A minibinder against a DUF4935 domain-containing protein, edit by edit

The target is a DUF4935 domain-containing protein from Alphaproteobacteria, and the binder is a 65-residue minibinder.

Target sequence: MPKLTKDEIKERIADASIFAIAIDTAVVDGLPGQLDNAILKTLVQFHARGIRILFSEIVAEEIKRHVALAAKESQHALNRAMRQQRARWKISIPNEIREALALEGDANELATAQFESFIRAVHGELVPATEMAELPSEVLRRYFAETPPFGRSGKRKHEFPDAFALLTLEALARDEDKLLLCVSPDKGWQDFSADSACIVCVDHLEDVLSYFNEVHQAIAEEIVAAWRAGAGEEFIGEISRAFEYRLDDLDFHPTGNADVDFESEPIEAVLQYVDPQEIGEPTAIAADADTITFIVPVEALISFTAQFNFYVVDGIDHDEVPLGSEEASVEKRVRFDLTITADRPLEGEPVFHEVEVASQPFEVDFGYVEAFPRDNPEHEKY
Starting binder sequence: DDDDDDEEEEELYIEFLKELIEELEDDDDEEALEIVKEALKEIEEGFADPKSIMVKVLKKIIFSD

In silico complex, binder last:
């Protein structure tokens, strides 16, 4: 595919044209900590989406070799640093610490174990790269013709691994009759993909993850926009139900001012109104093939009721002398964050997981509270 | 057309192996040079399947670096 724009790639993600993501060795090598980098663990999300994570066997062997080399180089640097500490500063590292820091076993075996653990963790698949009967002829035709992934440089033999990997990945994509998304900053991979009818190449894994997240974000925004416009007319009813559950359990602290000392206790918080136009912008946090989960901020008008128990402190005995009590109510606009799971497309009612206040502890200011209001018939008797 | 395709493929293999021999003669890797010279001889003499021989040679290129 000629190099697609960000938006064109996102369209292919949104319409499910992409069946797999294939990762080049250069992606792993470009990450701090290689296979230990947390960004690679996020590849597990694609399994639930039905998107395969592919590694050519050639890429797998290169990754293992590079991880083993990095481990050997790290061990050599550590040994050099310890020798310098002894030589310059006369500081000897105890044997127990030296052995605890030493690489346990053969670097190649450790790299293999790490790679196998990684592949299992992300549900990765190895793609055989040397088993096709026609492959040697096609690779050599490209080698002599100087067509991608072979360049015009003098040492084209360094590009044989890429040629074998890419041709087998392309054959797999043709058999699926769908698009393969390759991740590589390598010009050979990019040029090969540009000439292929079934491969799209993106330079960086971060961009691929960003594109998928942006597609998920756009879907969440469409769902919320439909709710603001009144589609799924029962959506506000579901929000009200979720608020009722949370408000029953809401621990708020009434505050205020009065002419006498008081203690306050919360009584209840009751949802008065949610304006559909006050539903904020969603943030997508997870998706699978059938559903999307997102957080949406919602401002709601809440009626808070609290009891205020008034007293004075006796100047002689320091006892609290009760003076009576009064209930007070105040309406406040409060922001909540709702965690919602919705179907794709929206066919059923959304499932509300959590309704949380933006901050804790939650204080509600009742302002001035009159200890003996005249419009209370009980108080007028006194 | 099968016979023509096989001859074209075999010529391609022979051309590559000769190029590789020239490059390896400039290097100190006598073991690799011997392996490639033997592969060329086997293809030219018809001892074994040319594709099988080429797969072995290309695997060494791929997995040696």

The site on the target is mostly helical. It mixes greasy and aromatic residues (Ile58, Pro136, Leu140, Tyr143, Phe144, Phe160, Pro161, Phe164) with polar or charged ones (Thr130, Glu134, Ser137, Arg141, Lys157, His158). The binder meets it with its first and third helices. On helix 1, Leu12, Tyr13 and Phe16 lie against the Pro136 to Phe144 stretch, while Glu9 pairs with Arg141 and Glu23 with Lys157. On helix 3, Leu58, Ile61 and Ile62 lie against Phe160 and its neighbours. Structures and binding effects alike are computed here; nothing has been measured. Each round edits the baseline, meaning the best design so far, and an edit is carried forward only if the prediction improves.

Problem: The first round makes two edits, Phe16 to Leu on helix 1 and Lys59 to Asp on helix 3. Phe16 touches the target's Leu140, Tyr143, Phe144 and Phe160; Lys59 touches Thr130. Does this pair compromise recognition of the target?

Solution: Yes, predicted recognition is badly compromised, and the baseline stays as it was. The model no longer settles on a trustworthy way of docking, so there are no new contacts to read. Leu16 has no aromatic ring to offer the target's aromatic residues, which may contribute, but the round cannot separate it from the charge reversal at 59.

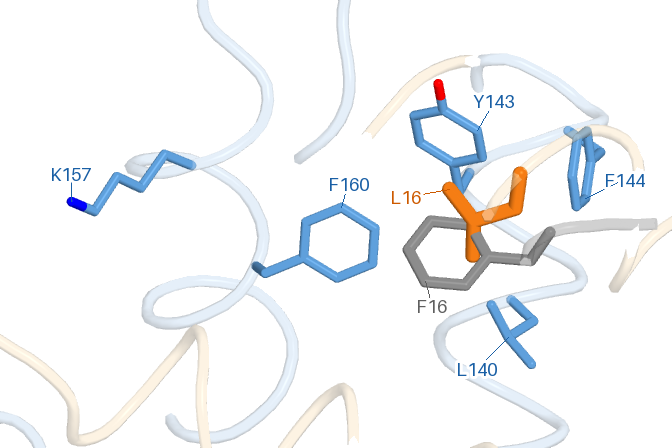
Phe16 to Leu, with the old side chain in gray, the new one in orange, and the target's Leu140, Tyr143, Phe144, Lys157 and Phe160 in blue. These views use one predicted model apiece and draw its polar contacts as dashes; some don't hold up in repeat predictions, and the text doesn't count them.

Problem: This round pairs Leu20 to Phe, on helix 1, with Glu44 to Gln, on helix 2. Leu20 rests on the target's Lys157, and Glu44 has no steady contact with the target. Does the double variant enhance binding of the binder to the target?

Solution: Yes, it is predicted to enhance binding, and both edits join the baseline. Phe20 still rests on Lys157, and Gln44 still touches nothing steadily. The contact list therefore doesn't explain the gain; a larger nonpolar side chain at 20 may cover more of the lysine.

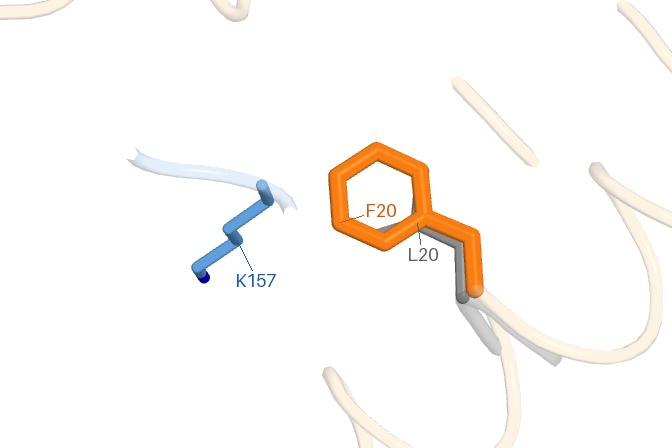
Leu20 to Phe beside the target's Lys157.

Problem: Three edits arrive together: Leu12 to Gly on helix 1, and Val55 to Ala and Leu58 to Val on helix 3. Leu12 touches Ser137, Leu140 and Phe144 of the target, Val55 touches Pro136, and Leu58 touches Pro136, Phe160 and Phe164. I'm tempted to drop this trio from the panel. Would that mean missing a better binder?

Solution: No, drop it; predicted binding declines sharply and the baseline is kept. No reliable placement on the target emerges. All three edits trim nonpolar side chains, so lost greasy contact is a likely cause, though its source among the three is unknown.

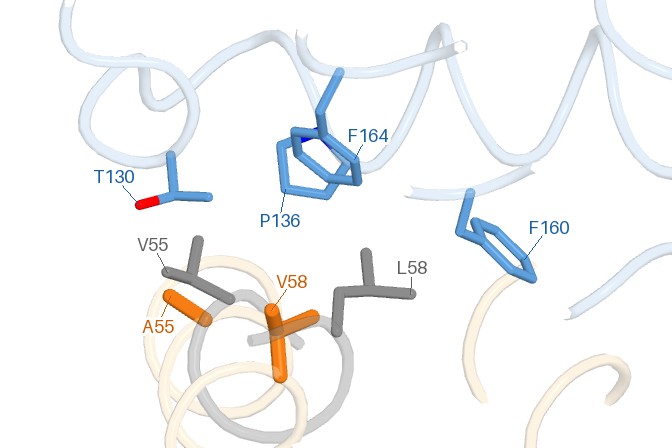
Leu58 to Val and Val55 to Ala, laid onto the earlier design's pose, near the target's Thr130, Pro136, Phe160 and Phe164.

Problem: On helix 3, Leu58 becomes Ile and its neighbour Lys59 becomes Asn. Leu58 touches the target's Pro136, Phe160 and Phe164, and Lys59 touches Thr130. Does the double variant retain less affinity for the target than the baseline?

Solution: Yes, it is predicted to retain far less, so neither edit is kept. The docking is again too uncertain to yield contacts. Ile is about as greasy as Leu, so if position 58 is involved, side-chain shape may matter there; the change at 59 could equally be to blame.

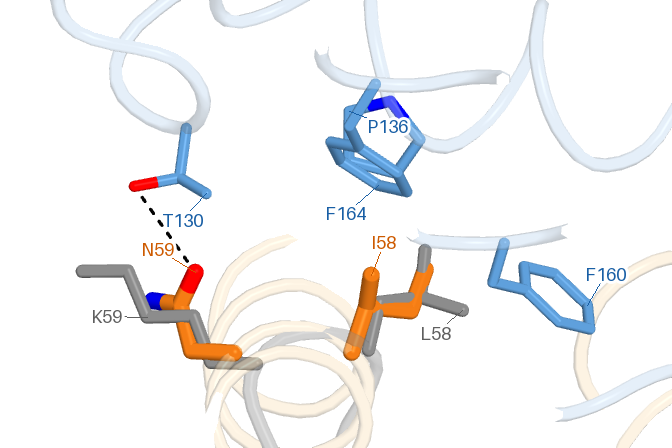
Leu58 to Ile and Lys59 to Asn near the target's Thr130, Pro136, Phe160 and Phe164.

Problem: The edits are Phe20 to Met and Leu24 to Lys on helix 1, and Leu58 to Ala on helix 3. Phe20 rests on the target's Lys157, Leu24 has no steady contact, and Leu58 touches Pro136, Phe160 and Phe164. Do these edits compromise recognition of the target?

Solution: Yes, the modelled recognition suffers heavily, and the baseline is unchanged. The binder's position can't be assigned with any assurance. Ala58 is much smaller than Leu and probably fills less of the space beside the two phenylalanines, but three edits share the blame.

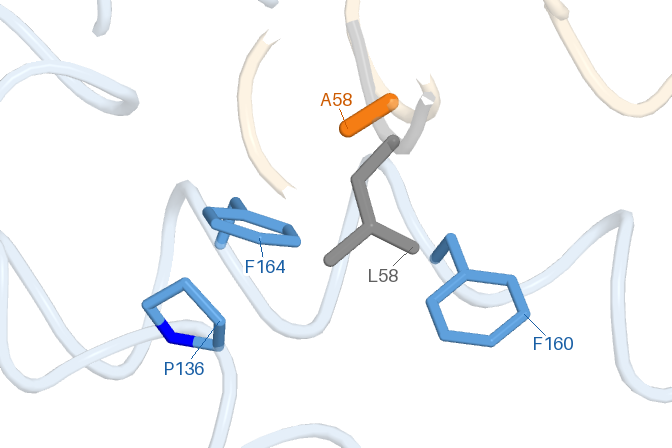
Leu58 to Ala, laid onto the earlier design's pose, near the target's Pro136, Phe160 and Phe164.

Problem: Glu15 to Gly and Asp27 to Leu, both on helix 1, come with Leu58 to Asn on helix 3. Glu15 lies against the target's Phe144, Asp27 has no steady contact, and Leu58 touches Pro136, Phe160 and Phe164. Does the triple variant enhance binding of the binder to the target?

Solution: No, it is predicted to reduce binding by a wide margin, and none of it is carried forward. The model offers no dependable interface to inspect. Asn puts a polar group where the target is greasy, a plausible cost, though not one this round isolates.

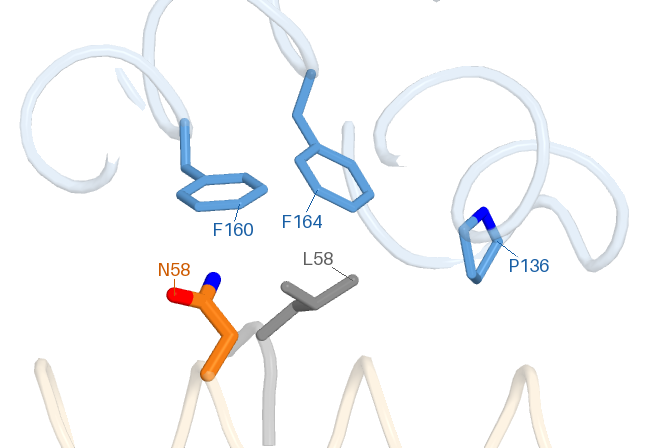
Leu58 to Asn, laid onto the earlier design's pose, near the target's Pro136, Phe160 and Phe164.

Problem: Two helix 1 edits follow: Leu12 to Tyr and Asp27 to Glu. Leu12 touches the target's Ser137, Leu140 and Phe144, while Asp27 makes no steady contact and keeps its negative charge. I'm tempted to drop the pair. Would that mean missing a better binder?

Solution: No, drop it; the computed binding falls a long way and the baseline stands. No pose comes through with confidence. Tyr is bulkier and more polar than Leu, so it may suit this greasy spot less well, but the contacts cannot confirm that.

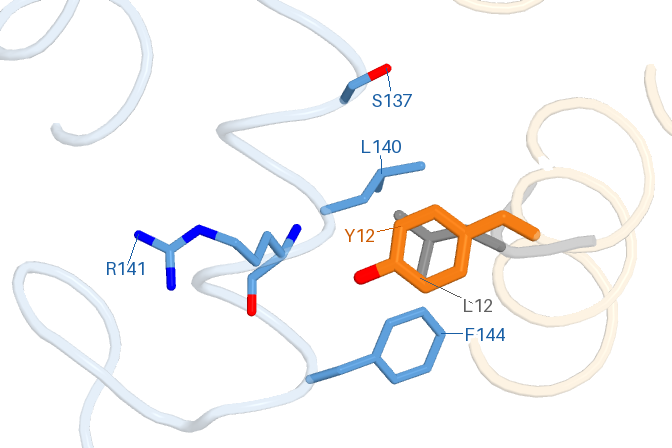
Leu12 to Tyr near the target's Ser137, Leu140, Arg141 and Phe144.

Problem: Glu15 to Arg and Phe16 to Leu, adjacent on helix 1, join Lys51 to His on helix 3. Glu15 lies against the target's Phe144; Phe16 touches Leu140, Tyr143, Phe144 and Phe160; Lys51 only grazes Ala133 and Pro136. Does this variant retain less affinity for the target than the baseline?

Solution: Yes, much less is expected to remain, and the baseline is untouched. The predicted docking is once more unsettled. The loss of the ring at 16 is a reasonable suspect, since Leu16 also appears in the failed first round, but in both it has company.

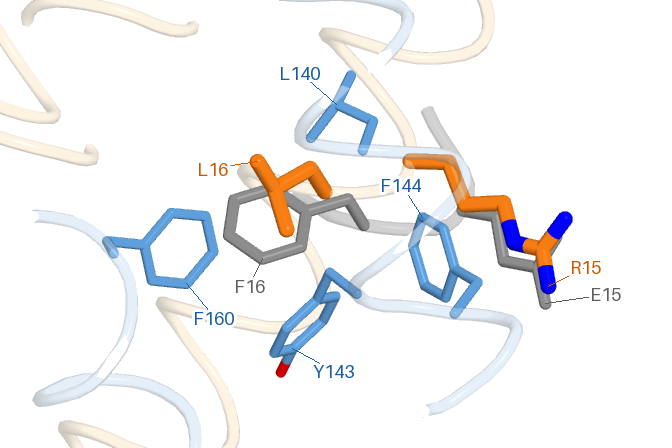
Phe16 to Leu and Glu15 to Arg near the target's Leu140, Tyr143, Phe144 and Phe160.

Problem: Phe16 to His, Glu23 to Gln and Asp27 to Glu all fall on helix 1. Phe16 touches the target's Leu140, Tyr143, Phe144 and Phe160, Glu23 has only a marginal contact with Tyr143, and Asp27 has none that lasts. Does the triple variant compromise recognition of the target?

Solution: Yes, recognition is predicted to be severely compromised, and all three edits are set aside. No contacts can be read with confidence. His keeps an aromatic ring but is smaller and more polar than Phe, so aromaticity alone may not satisfy this pocket.

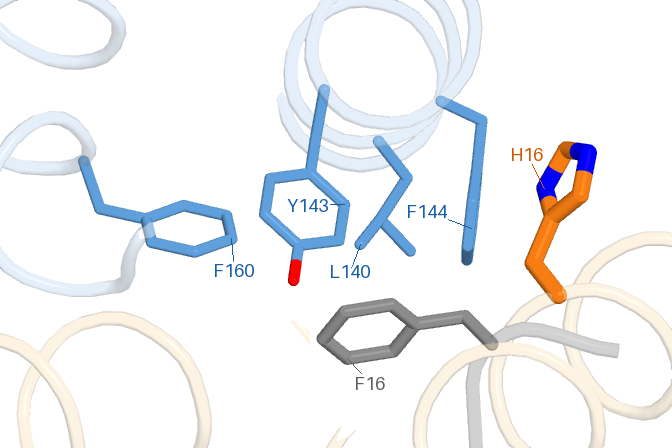
Phe16 to His near the target's Leu140, Tyr143, Phe144 and Phe160.

Problem: Leu12 to Tyr returns, now with Ile61 to Phe on helix 3. Leu12 touches the target's Ser137, Leu140 and Phe144, and Ile61 touches Phe160. Does the double variant enhance binding of the binder to the target?

Solution: No, it is predicted to reduce binding, plainly though not drastically, and the baseline stays. This time there is a pose to read. Tyr12 touches Leu140 and Phe144 and hydrogen-bonds to the backbone of Arg141, and Phe61 still meets Phe160. Binder residues Glu19 and Phe20 gain aromatic contacts, but Glu9 loses Ser137 and Tyr13 loses Pro136. The gains perhaps don't repay those losses.

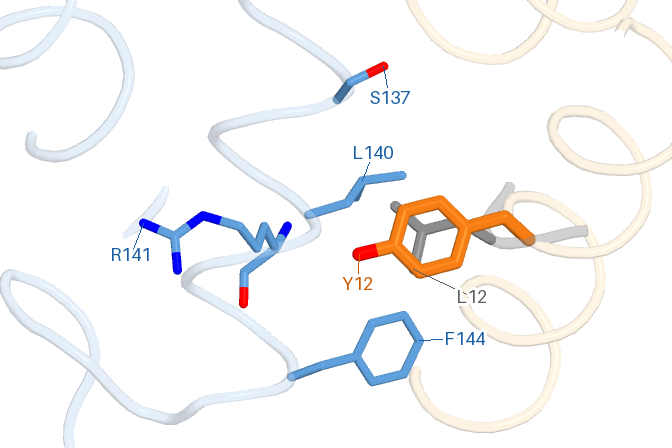
Leu12 to Tyr near the target's Ser137, Leu140, Arg141 and Phe144.

Problem: Tyr13 to Phe and Glu19 to Asp are both on helix 1. Tyr13 touches the target's Pro136 and Leu140 and hydrogen-bonds to Ser137; Glu19 hydrogen-bonds to Tyr143 and lies against it. I'm tempted to drop this pair from the panel. Would that mean missing a better binder?

Solution: No, drop it; predicted binding declines plainly, and the baseline holds. Phe13 keeps Pro136 and Leu140 but, without a hydroxyl, cannot keep the hydrogen bond to Ser137, which may be part of the cost. Asp19 keeps its hydrogen bond to Tyr143 but loses the closer packing. The binder's Phe63 gains a contact with Glu57.

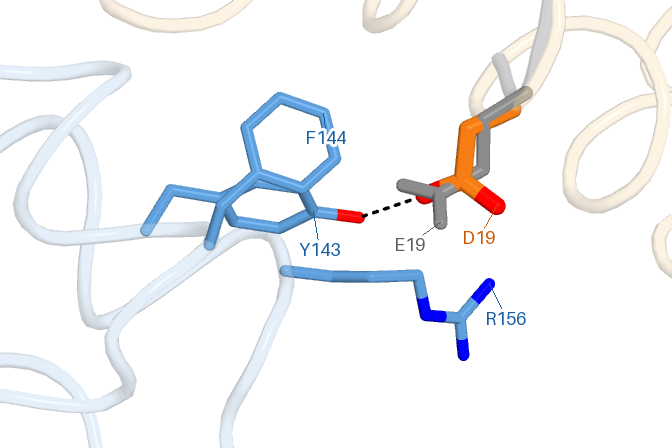
Glu19 to Asp near the target's Tyr143, Phe144 and Arg156.

Problem: Tyr13 to Leu on helix 1 is combined with Leu58 to Trp and Phe63 to His on helix 3. Tyr13 touches the target's Pro136 and Leu140 and hydrogen-bonds to Ser137, Leu58 touches Pro136, Phe160 and Phe164, and Phe63 touches Ile58 and Glu61. Does the triple variant retain less affinity for the target than the baseline?

Solution: Yes, the prediction is for far less, and nothing is carried forward. The model can't place the binder convincingly. Trp is much larger than Leu and may not fit at 58, but the other two edits could also contribute.

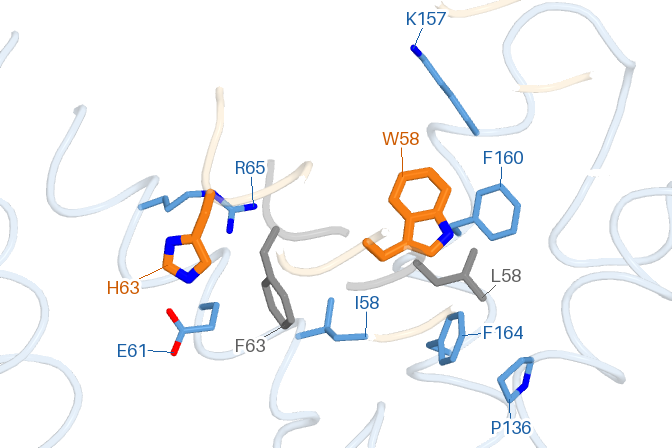
Leu58 to Trp and Phe63 to His, laid onto the earlier design's pose, near target residues including Ile58, Glu61, Pro136, Phe160 and Phe164.

Problem: Glu9 to Trp, near the start of helix 1, is paired with Phe63 to Tyr, near the end of helix 3. Glu9 hydrogen-bonds to the target's Ser137 and forms a salt bridge with Arg141; Phe63 touches Ile58 and Glu61. Do these edits compromise recognition of the target?

Solution: Yes, predicted recognition is strongly compromised, and the baseline remains. Trp9 touches Ser137, Leu140 and Arg141, and Tyr63 keeps both of its predecessor's contacts. Meanwhile the binder's Leu12 loses Ser137 and Leu140, and Tyr13 loses Pro136. Trp is uncharged, so the salt bridge to Arg141 is gone too, which probably hurts.

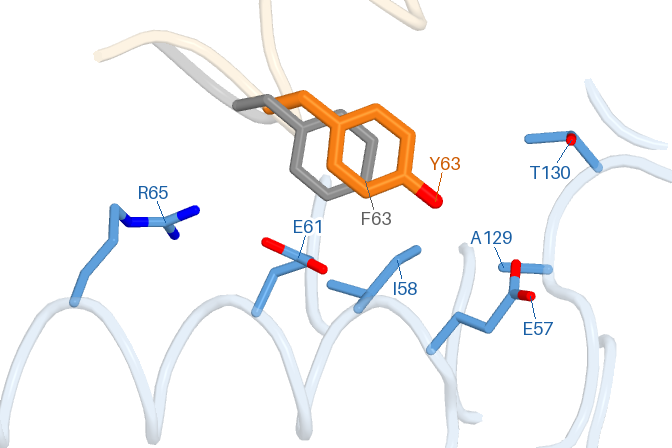
Phe63 to Tyr near target residues including Ile58, Glu61 and Thr130.

Problem: Val55 to Leu and Phe63 to Ala are both on helix 3. Val55 touches the target's Pro136; Phe63 touches Ile58 and Glu61. Does the double variant enhance binding of the binder to the target?

Solution: Yes, it is predicted to enhance binding, and both edits enter the baseline. Leu55 reaches Thr130, Pro136 and Phe164, while Ala63 has no steady contact. The binder's Met54 gains Pro136 and Leu140, and Asp65 gains a hydrogen bond to His158, though Glu9 loses its hydrogen bond to Ser137. The larger nonpolar side chain at 55 likely helps, but the two edits are not tested apart.

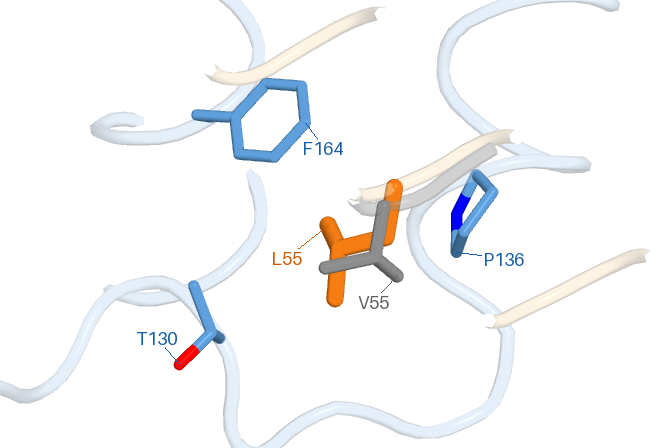
Val55 to Leu near the target's Thr130, Pro136 and Phe164.

Problem: Glu15 to Arg on helix 1 joins Lys51 to Arg and Lys59 to Leu on helix 3. Glu15 lies against the target's Phe144, Lys51 forms a salt bridge with Glu134, and Lys59 touches Thr130. I'm tempted to drop this trio. Would that mean missing a better binder?

Solution: Yes, keep it; it is predicted to bind better, and all three edits are carried forward. Arg15 still lies against Phe144, Arg51 touches Ala133 and Glu134, and Leu59 now meets Phe164. The binder's Glu19 loses its contacts with Tyr143, while Glu9 no longer sits close to the like-charged Glu134. Swapping a charged side chain for a greasy one beside Phe164 may help, though no single edit can claim the gain.

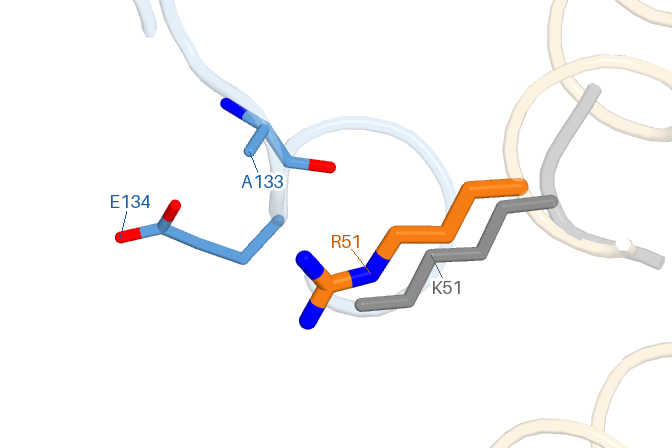
Lys51 to Arg near the target's Ala133 and Glu134.

This last baseline is the best design overall. It differs from the start by Glu15 to Arg, Leu20 to Phe, Glu44 to Gln, Lys51 to Arg, Val55 to Leu, Lys59 to Leu and Phe63 to Ala, and its computed binding is far better.

Final binder sequence: DDDDDDEEEEELYIRFLKEFIEELEDDDDEEALEIVKEALKEIQEGFADPRSIMLKVLLKIIASD

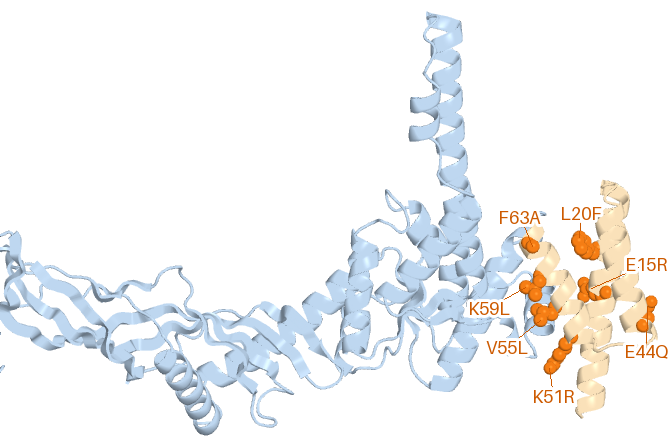
The whole final complex, with the target in pale blue, the binder in pale orange, and the side chains that differ from the start as orange spheres.

What does this target want from a binder? The predictions favor a greasy core shared by two helices. Leu12 and Phe16 on helix 1 cover Leu140 and Phe144, and Leu58 on helix 3 covers Pro136, Phe160 and Phe164. Every replacement tried at these three positions scores worse, whether smaller, more polar or bulkier, but always alongside other edits, so the case for keeping them is strong rather than proven. Ile61 and Ile62 extend this core; Ile62 is never edited.

Around the core, the predictions favor Leu at 55 and a nonpolar side chain at 59, where Asp and Asn both appear in failed rounds. Phe suits 20, and Tyr at 13 looks worth keeping for its mix of ring and hydroxyl. Charge belongs at the edges: a positive side chain at 51 near Glu134, and Glu23 beside Lys157. Position 15 accepts Arg in the best design, although the same edit also sits in a failed combination. Position 63 does not need its aromatic ring, since Ala is part of an improvement.

What to avoid, then, is shrinking or adding polarity to the core, forcing bulk into positions 12 or 58, and trading Glu9 for a large aromatic. Each of these remains a modelled preference, waiting for an experiment.